The starting design is an 84-residue helical minibinder set against a SprT-like domain-containing protein from a Planctomycetota bacterium.

Target sequence: MAQESPLDRERGNIAALLRDWPPGHIERLIQEQLFRWGAESLAEQLNWCWNPRLRTTIGRALLEEGLLELNPLLLGRHPEEMRGVVIHELAHLVVTARHGLRVAPHGAEWKNLMRLAGESTSATHNLNVDGLRASRRRRRRRRTVRIAGITWRRPRKK

Starting binder sequence: MPYIKFKGVVEESDDPDYASLMVVILYVELKMTIRAIIKEEGELTEEEKKMFSEQLKELVRLGKKYGGLTEEELDKLVEIAMSQ

Structure prediction before any mutation:
């Protein structure tokens, strides 16, 4: 009997996560929330991606890129956090788009968006980060892993 | 509203554990995307076939380089990619 590897367990967690969030569902969440914030015009400027190199950080906003990054390892372990993480990081991107980089990240503007969304900054309690801390021994040998995007936009009609 | 818009970050890495997890993600997302289109529209257009063929070939390359897929899954992807 082959021993289950750490990769096999994480693969299972990620597969289950993706069944809960099939293609288009993250985009729909983003678009719906931007609409609620009166920010739907930003949808074409903002993107999201998976980043498995995130360790103990469940998600982050790359403000200058307009990019929302999601940690598939932690979200696979805590799939219930998906909505809150997406909205949290999306709020940072909206604040930056509206007010620029000089606004406090968790200031009044951000708090207002979170309140309108009905979300709390304390939604990420008790995350299991076992085995996810960064390895310092790999810092010089690392290269960036890039994954090509998958995009299609409309129903096929001829 | 468009069906699906997905944009991943493609990076080269000498850390195969992280790269193999991205292979798994891309494999599942691509498979479910294709399945969803066929379910809604019956078949892929020629443009979609070309686009997905290119993505399938890249997924084969990444899977061979970094792992993350079973041998059966990889062999199946190679067969599909080469039939294009």
């Amino acid at each position: 009997m082959a021993q289950e590897s750490p990769l096999d367990r994480e693969r299972g967690n990620i597969a289950a996560l993706l069944r809960d969030w099939p293609p288009g569902h993250i985009e729909r969440l983003i678009q719906e929330q931007l609409f609620r914030w009166g920010a739907e015009s930003l949808a074409e400027q903002l993107n999201w991606c998976w980043n498995p190199r995130l360790r103990t950080t469940i998600g982050r906003a790359l403000l200058e890129e307009g990019l929302l990054e999601l940690n598939p390892l932690l979200l696979g372990r805590h799939p219930e956090e998906m909505r809150g993480v997406v909205i949290h990081e999306l709020a940072h991107l909206v604040v930056t788009a509206r007010h620029g980089l000089r606004v406090a990240p968790h200031g009044a503007e951000w708090k207002n968006l979170m309140r309108l969304a009905g979300e709390s900054t304390s939604a990420t309690h008790n995350l299991n980060v076992d085995g996810l801390r960064a390895s310092r021994r790999r810092r010089r040998r690392r290269r960036t892993v890039r994954i090509a995007g998958i995009t299609w936009r409309r129903p096929r009609k001829k | 509203m468009p069906y699906i818009k997905f944009k991943g970050v493609v990076e080269e890495s000498d850390d195969p554990d992280y790269a193999s997890l991205m292979v798994v993600i891309l494999y599942v997302e691509l498979k479910m995307t294709i399945r969803a289109i066929i379910k809604e529209e019956g078949e892929l257009t020629e443009e979609e076939k070309k686009m997905f063929s290119e993505q399938l070939k890249e997924l084969v390359r990444l899977g061979k380089k970094y792992g993350g897929l079973t041998e059966e899954e990889l062999d199946k992807l190679v067969e599909i990619a080469m039939s294009q």

The binder's second helix forms much of the interface, laying Tyr18, Leu21, Met22 and Ile25 across a largely nonpolar target surface that includes Trp50, Pro52, Pro72 and Leu73. Its first helix follows the target's C-terminal segment, with backbone hydrogen bonds to target Val145, Ile150 and Trp152. All complexes described here are computer models, and the binding outcomes drawn from them are predictions, not measurements.

Each variant carries mutations in the binder and is compared with the incumbent, the best design up to that point.

## Variant 1: position 32

With p.Met32Pro, predicted binding is much stronger. In the second helix, methionine rests against target Pro22 and Pro23, whereas proline finds no lasting partner. Elsewhere, binder Lys5, Asp17 and Ser20 reach target Thr151, Leu7 and Arg11, respectively, while binder Ile4 and Thr33 leave target Trp152. Proline tends to bend helices, so the benefit may come from a resettled binder, but the contacts do not establish this. The variant becomes the incumbent.

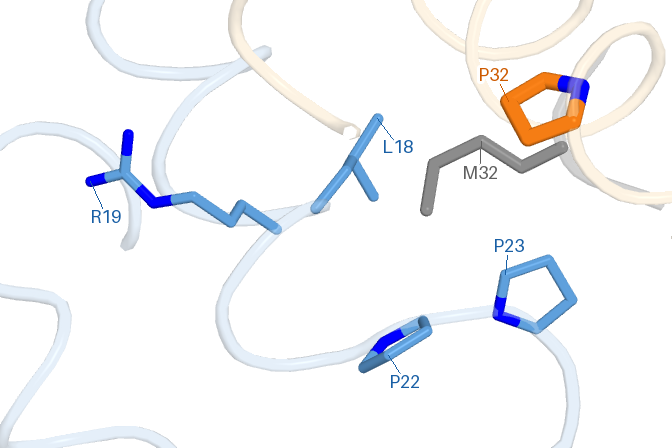
The p.Met32Pro site near target Leu18, Arg19, Pro22 and Pro23, with the old side chain gray, the new one orange and target residues blue. Throughout, dashed lines are the polar contacts of just the one model drawn; some don't hold up in repeat predictions, and the text doesn't count them.

## Variant 2: positions 12 and 17

The pair p.Glu12Gln/p.Asp17Phe is strongly disfavored by the calculation. Glu12, in the first helix, forms a salt bridge with target Arg143 and backbone hydrogen bonds with target Thr144 and Val145. Neutral glutamine only grazes Arg143, and the binder shifts. Phe17 keeps the contact with target Leu7 that aspartate made. The lost charge is a plausible cause, though neither mutation is tested alone.

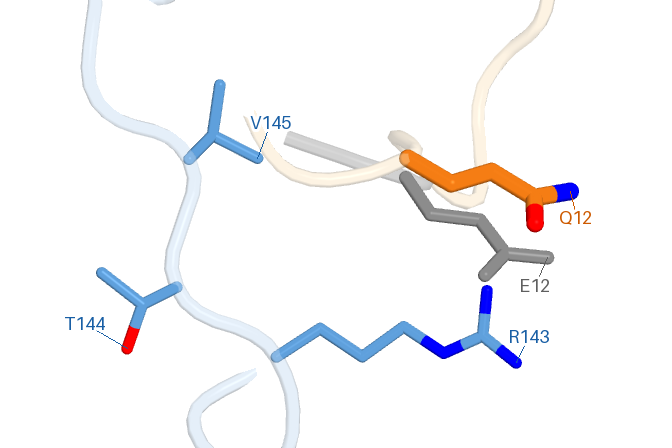
The p.Glu12Gln site with target Arg143, Thr144 and Val145.

## Variant 3: positions 11 and 51

Computed binding goes down sharply with p.Glu11Leu/p.Met51Phe. In the incumbent, Glu11 lies against target Thr144 and bonds through its backbone to target Val145, while Met51, in the third helix, meets target Trp152. The variant cannot be placed reliably. Leucine may suit the arginine-rich surroundings poorly, or rigid phenylalanine may not fit where flexible methionine does.

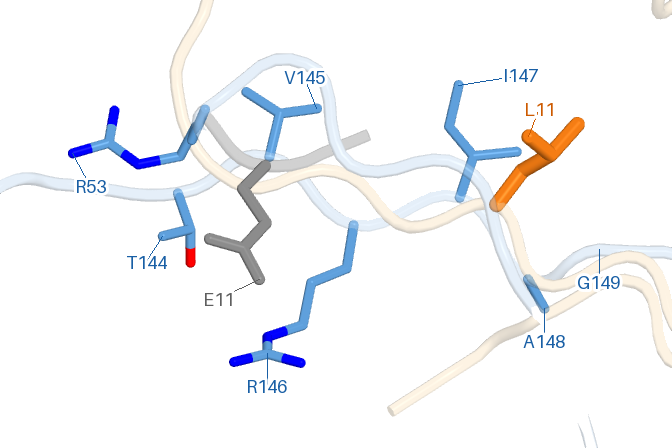
The p.Glu11Leu site, overlaid on the earlier pose, near target Arg53 and Thr144 through Gly149.

## Variant 4: position 29

The charge reversal p.Glu29Lys underperforms badly in silico. Glu29, in the second helix, leans on target Leu18 and hydrogen-bonds to target Trp50. With lysine, the model settles on no trustworthy arrangement. A carboxylate can accept a hydrogen bond from the tryptophan ring NH and a lysine side chain cannot, which suggests that this position needs an acceptor.

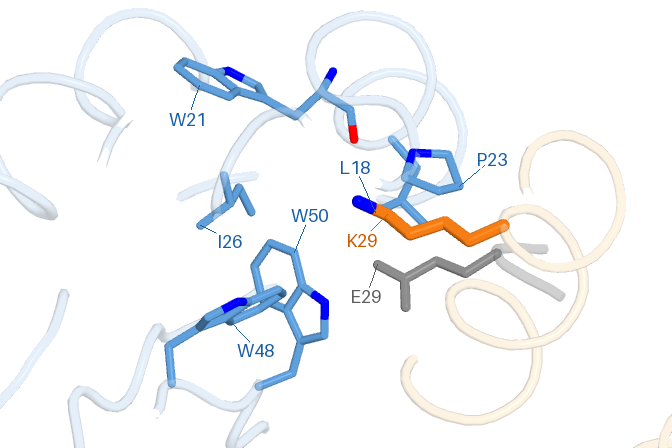
The p.Glu29Lys site, overlaid on the earlier pose, among target Leu18, Pro23, Trp48 and Trp50.

## Variant 5: position 5

Predicted affinity decreases steeply with p.Lys5Asp. From the first helix, Lys5 hydrogen-bonds to target Asn47 and rests against target Thr151. Aspartate holds neither contact, and the binder adopts a different pose. The short acidic side chain probably lacks the reach and donor group that lysine supplies, so a basic target does not necessarily welcome added negative charge.

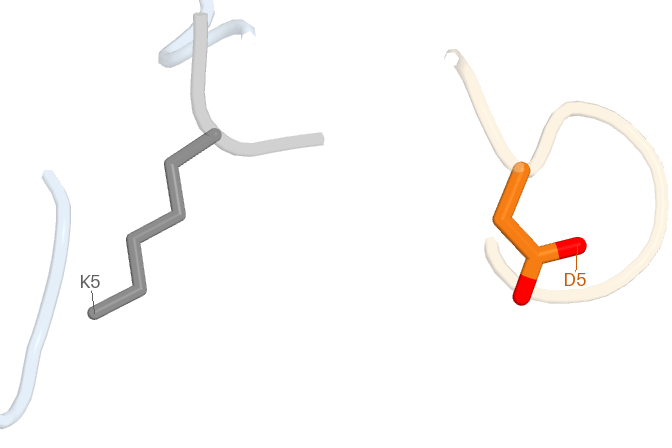
The p.Lys5Asp site, with the old binder overlaid on the new pose and no target residue near enough to draw.

## Variant 6: positions 44 and 59

For p.Leu44Lys/p.Leu59Ala, predicted binding is far weaker. Leu44, in a loop, only brushes target Arg154, and Leu59, in the third helix, is similarly peripheral to target Ile147. No dependable pose emerges for the variant. Such light contacts explain little, although lysine could repel the arginine and alanine could leave a cavity within the binder.

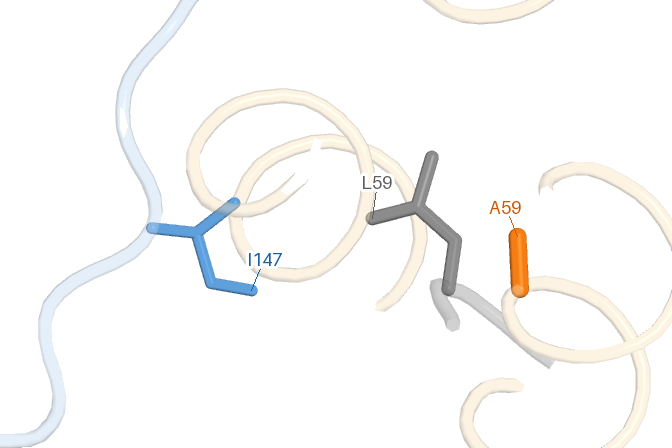
The p.Leu59Ala site, overlaid on the earlier pose, beside target Ile147.

## Variant 7: position 6

The calculation heavily disfavors p.Phe6Ile. Phe6, in the first helix, lies against target Ile150 and shares a backbone hydrogen bond with it. Isoleucine touches target Ile150 and Trp152, but its backbone bond goes to target Thr151. Binder Pro32, Thr33 and Gly67 also gain contacts, so contact loss does not explain the result. The aromatic ring may set the alignment with this segment better than a branched side chain.

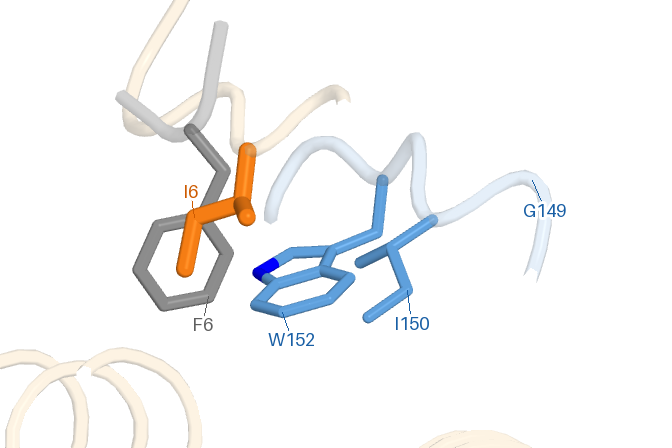
The p.Phe6Ile site with target Gly149, Ile150 and Trp152.

## Variant 8: position 41

Introducing p.Glu41Trp brings a large decrease in predicted affinity. At the end of the second helix, Glu41 contacts target Arg154, including through a backbone hydrogen bond, and forms a salt bridge with target Arg156. The tryptophan variant has no well-defined placement. A bulky neutral ring seems a poor substitute for an acid beside these arginines.

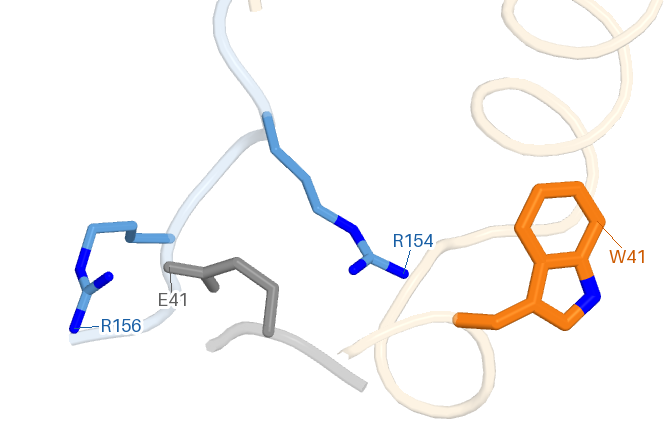
The p.Glu41Trp site, overlaid on the earlier pose, near target Arg154 and Arg156.

## Variant 9: positions 14 and 43

The double mutant p.Asp14Gly/p.Glu43Val markedly underperforms the incumbent in silico. Both positions lie in loops. Asp14 skims target Arg140, Arg142 and Arg143, and glycine stays near only the last; position 43 grazes target Arg154 before and after. The pose shifts, and binder Phe6 loses its backbone bond to target Ile150. Removing acids may weaken long-range attraction to the arginines, or glycine may loosen its loop.

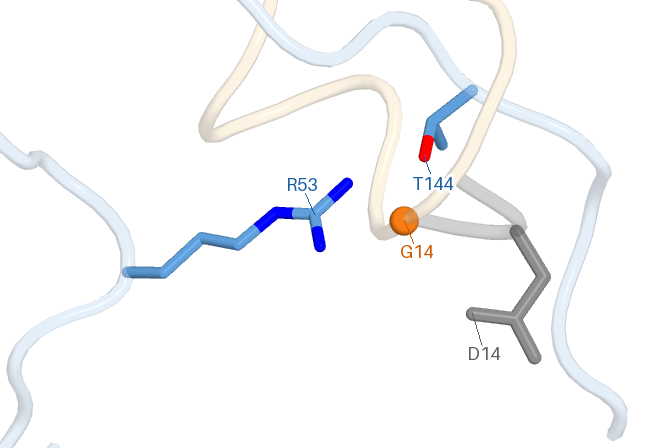
The p.Asp14Gly site near target Arg53 and Thr144, with the old binder overlaid on the new pose.

## Variant 10: positions 5 and 83

With p.Lys5Asp/p.Ser83Glu, computed binding goes down a long way. Aspartate again gives up target Asn47 and Thr151, and glutamate, near the binder's C terminus, loses the hydrogen bond from Ser83 to target Arg19. The binder shifts, drawing Phe6 off target Ile150. Since p.Lys5Asp alone causes a large predicted loss, this variant says little about Glu83.

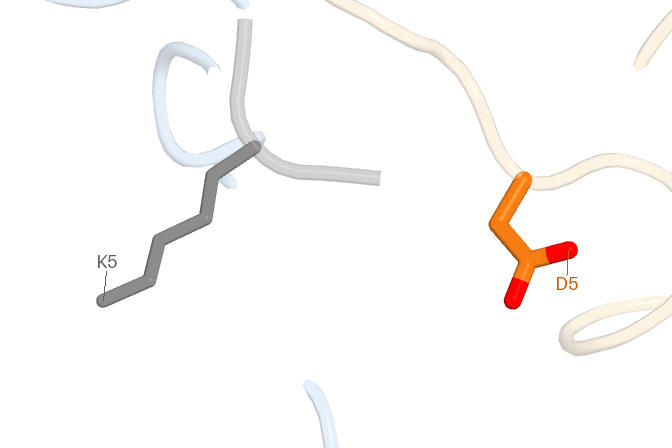
The p.Lys5Asp site, with the old binder laid onto the new pose and no target residue within drawing range.

## Variant 11: position 42

Predicted binding is much weaker with p.Gly42Tyr. Gly42 sits in the loop after the second helix, just within reach of target Arg154, and the position of the tyrosine variant is uncertain. That marginal contact hardly accounts for the change. Glycine permits backbone angles that other residues resist, so the turn may depend on it.

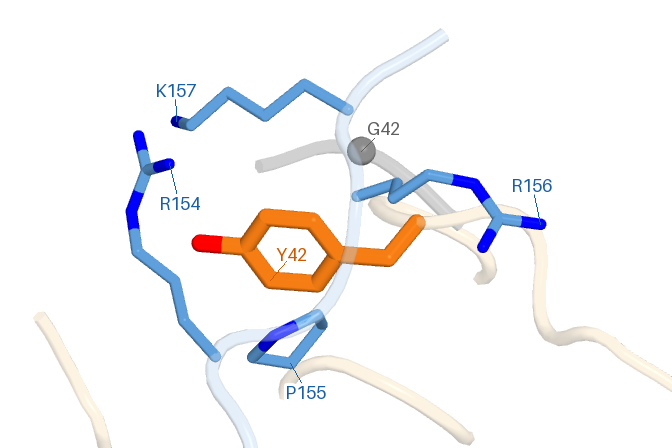
The p.Gly42Tyr site with target Arg154, Pro155, Arg156 and Lys157.

## Variant 12: positions 12 and 44

Predicted affinity decreases greatly for p.Glu12Lys/p.Leu44Phe. Lys12 abandons the salt bridge and backbone bonds that glutamate makes along target Arg143 to Val145, and merely skirts target Arg53. Phe44 loses leucine's faint contact with target Arg154, and the pose shifts. Together with variant 2, this suggests a preference for an acid at position 12, although both tests include another mutation.

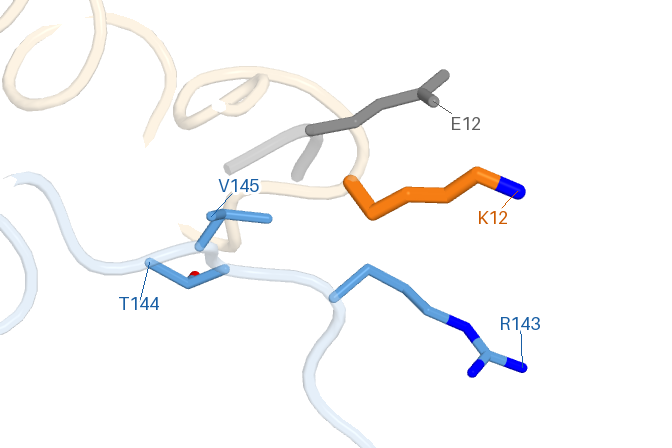
The p.Glu12Lys site with target Arg143, Thr144 and Val145.

## Variant 13: positions 32 and 53

The combination p.Pro32Met/p.Ser53Glu is favored by the calculation. Unlike proline, the restored methionine nestles against target Leu18, Pro22 and Pro23. Position 53, in the third helix, has no persistent target contact as either residue. Binder Ile80 gains a backbone hydrogen bond to target Arg19, while binder Glu12 loses its salt bridge.

Methionine suits this nonpolar patch, yet replacing it was favored in variant 1. Glu53 may therefore matter, perhaps through overall charge or helix stability, but the contacts do not resolve this. Both mutations pass into the new incumbent.

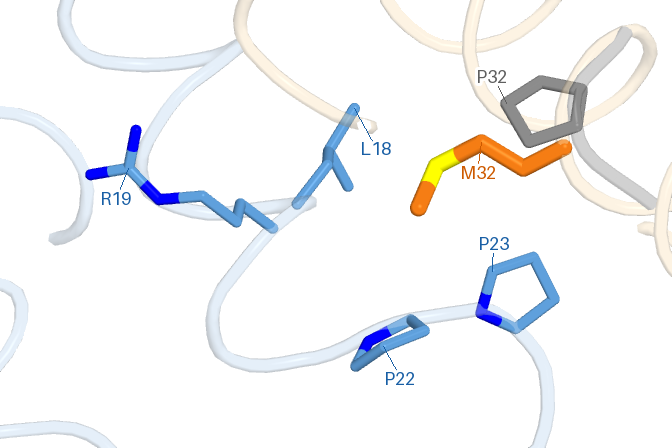
The p.Pro32Met site with target Leu18, Arg19, Pro22 and Pro23.

## Variant 14: positions 9 and 21

Computed binding goes up with p.Val9Leu/p.Leu21Arg. In the second helix, Leu21 contacts target Leu7, Ile14 and Leu73. Arginine keeps Leu73, adds target Pro52 and forms a salt bridge with target Glu10, its long stem serving the nonpolar surface while its tip reaches the acid. Leu9, in the first helix, loses valine's slight contact with target Ile147 and Ala148, and binder Ser13 gains a hydrogen bond to target Arg53. The salt bridge is an attractive explanation, though its contribution is not isolated. Both mutations are carried forward.

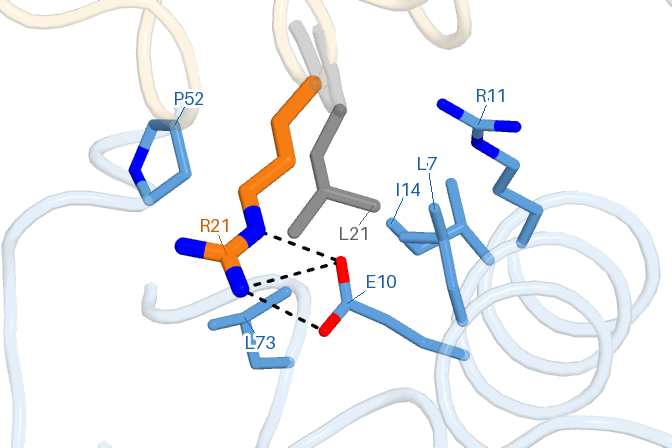
The p.Leu21Arg site among target Leu7, Glu10, Arg11, Ile14, Pro52 and Leu73.

## Variant 15: positions 26 and 83

Predicted affinity is essentially unchanged by p.Leu26Arg/p.Ser83Thr. In the second helix, Leu26 only brushes target Ile147, and arginine makes equally light contact with target Ile147 and Ile150. Thr83 retains a hydrogen bond to target Arg19, now involving the backbone. A peripheral site and a conservative exchange plausibly account for the tolerance. The incumbent stays.

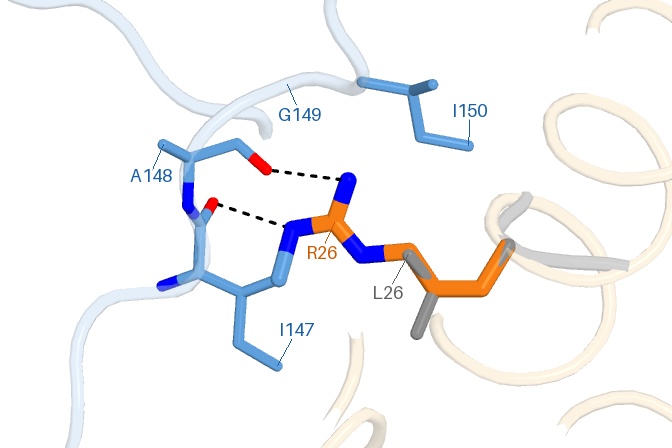
The p.Leu26Arg site with target Ile147, Ala148, Gly149 and Ile150.

## Variant 16: positions 41 and 43

In silico, p.Glu41Asp/p.Glu43Ser performs about as well as the incumbent. Glu41 by now only grazes target Arg154, whereas aspartate forms a salt bridge with it. Ser43 lightly touches the same arginine, which Glu43 does not steadily contact, and binder Phe6 loses target Trp152. These changes may offset one another, or an exposed salt bridge may be worth little. Neither mutation is kept.

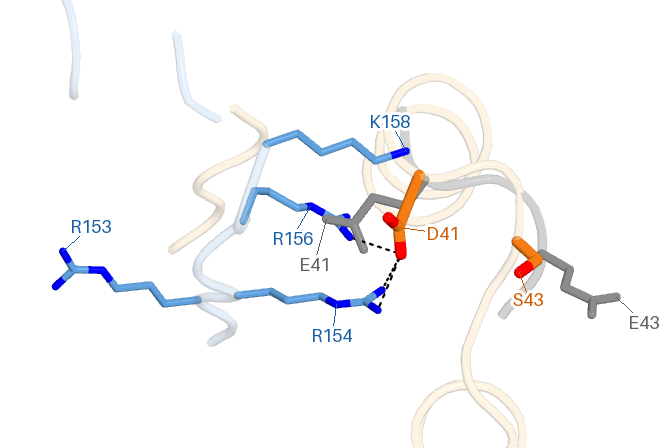
The p.Glu41Asp/p.Glu43Ser sites near target Arg153, Arg154, Arg156 and Lys158.

## The final design

The best design overall is variant 14, which differs from the start by p.Val9Leu/p.Leu21Arg/p.Ser53Glu. Its predicted binding is far stronger than that of the starting design, and its interface is modeled with confidence.

Final binder sequence: MPYIKFKGLVEESDDPDYASRMVVILYVELKMTIRAIIKEEGELTEEEKKMFEEQLKELVRLGKKYGGLTEEELDKLVEIAMSQ

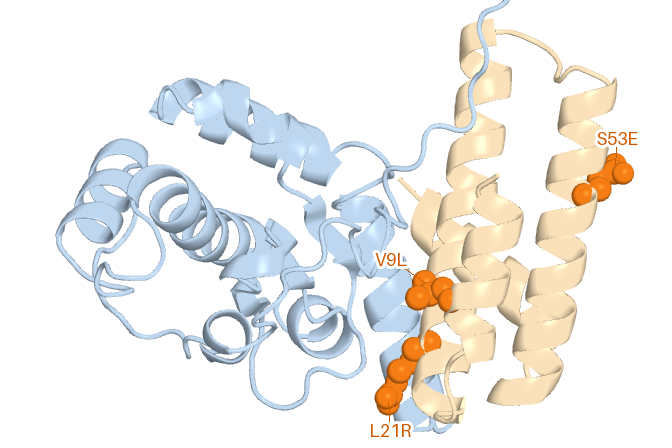
The whole final complex, with the target pale blue, the binder pale orange and side chains that differ from the start as orange spheres.

## What the predictions favor

The favored binder presents a mostly nonpolar second helix. Its Tyr18, Met22 and Ile25 cover the target's Trp50, Pro52 and Pro72, and its Val28 and Met32 meet the patch around target Leu18. Binder Phe6, Leu30, Thr33, Ile37, Met51 and Phe52 gather around target Trp152, while binder Leu77, Ile80 and Ala81 lie against target Ala15. Most of these positions are untested individually, but at position 6 the calculation prefers an aromatic ring to isoleucine.

Polar groups appear to work best with a specific partner: an acceptor at binder position 29 for target Trp50, a long basic side chain at 21 for target Glu10, and small hydroxyl residues at 13 and 83 for target Arg53 and Arg19. The predictions also favor keeping binder Lys5, Gly42 and an acid at 41 and, less certainly, the acids at 11, 12 and 14. They argue against charge reversal at 5 or 29 and against bulky aromatics at 41 or 42, where the second helix ends in a turn.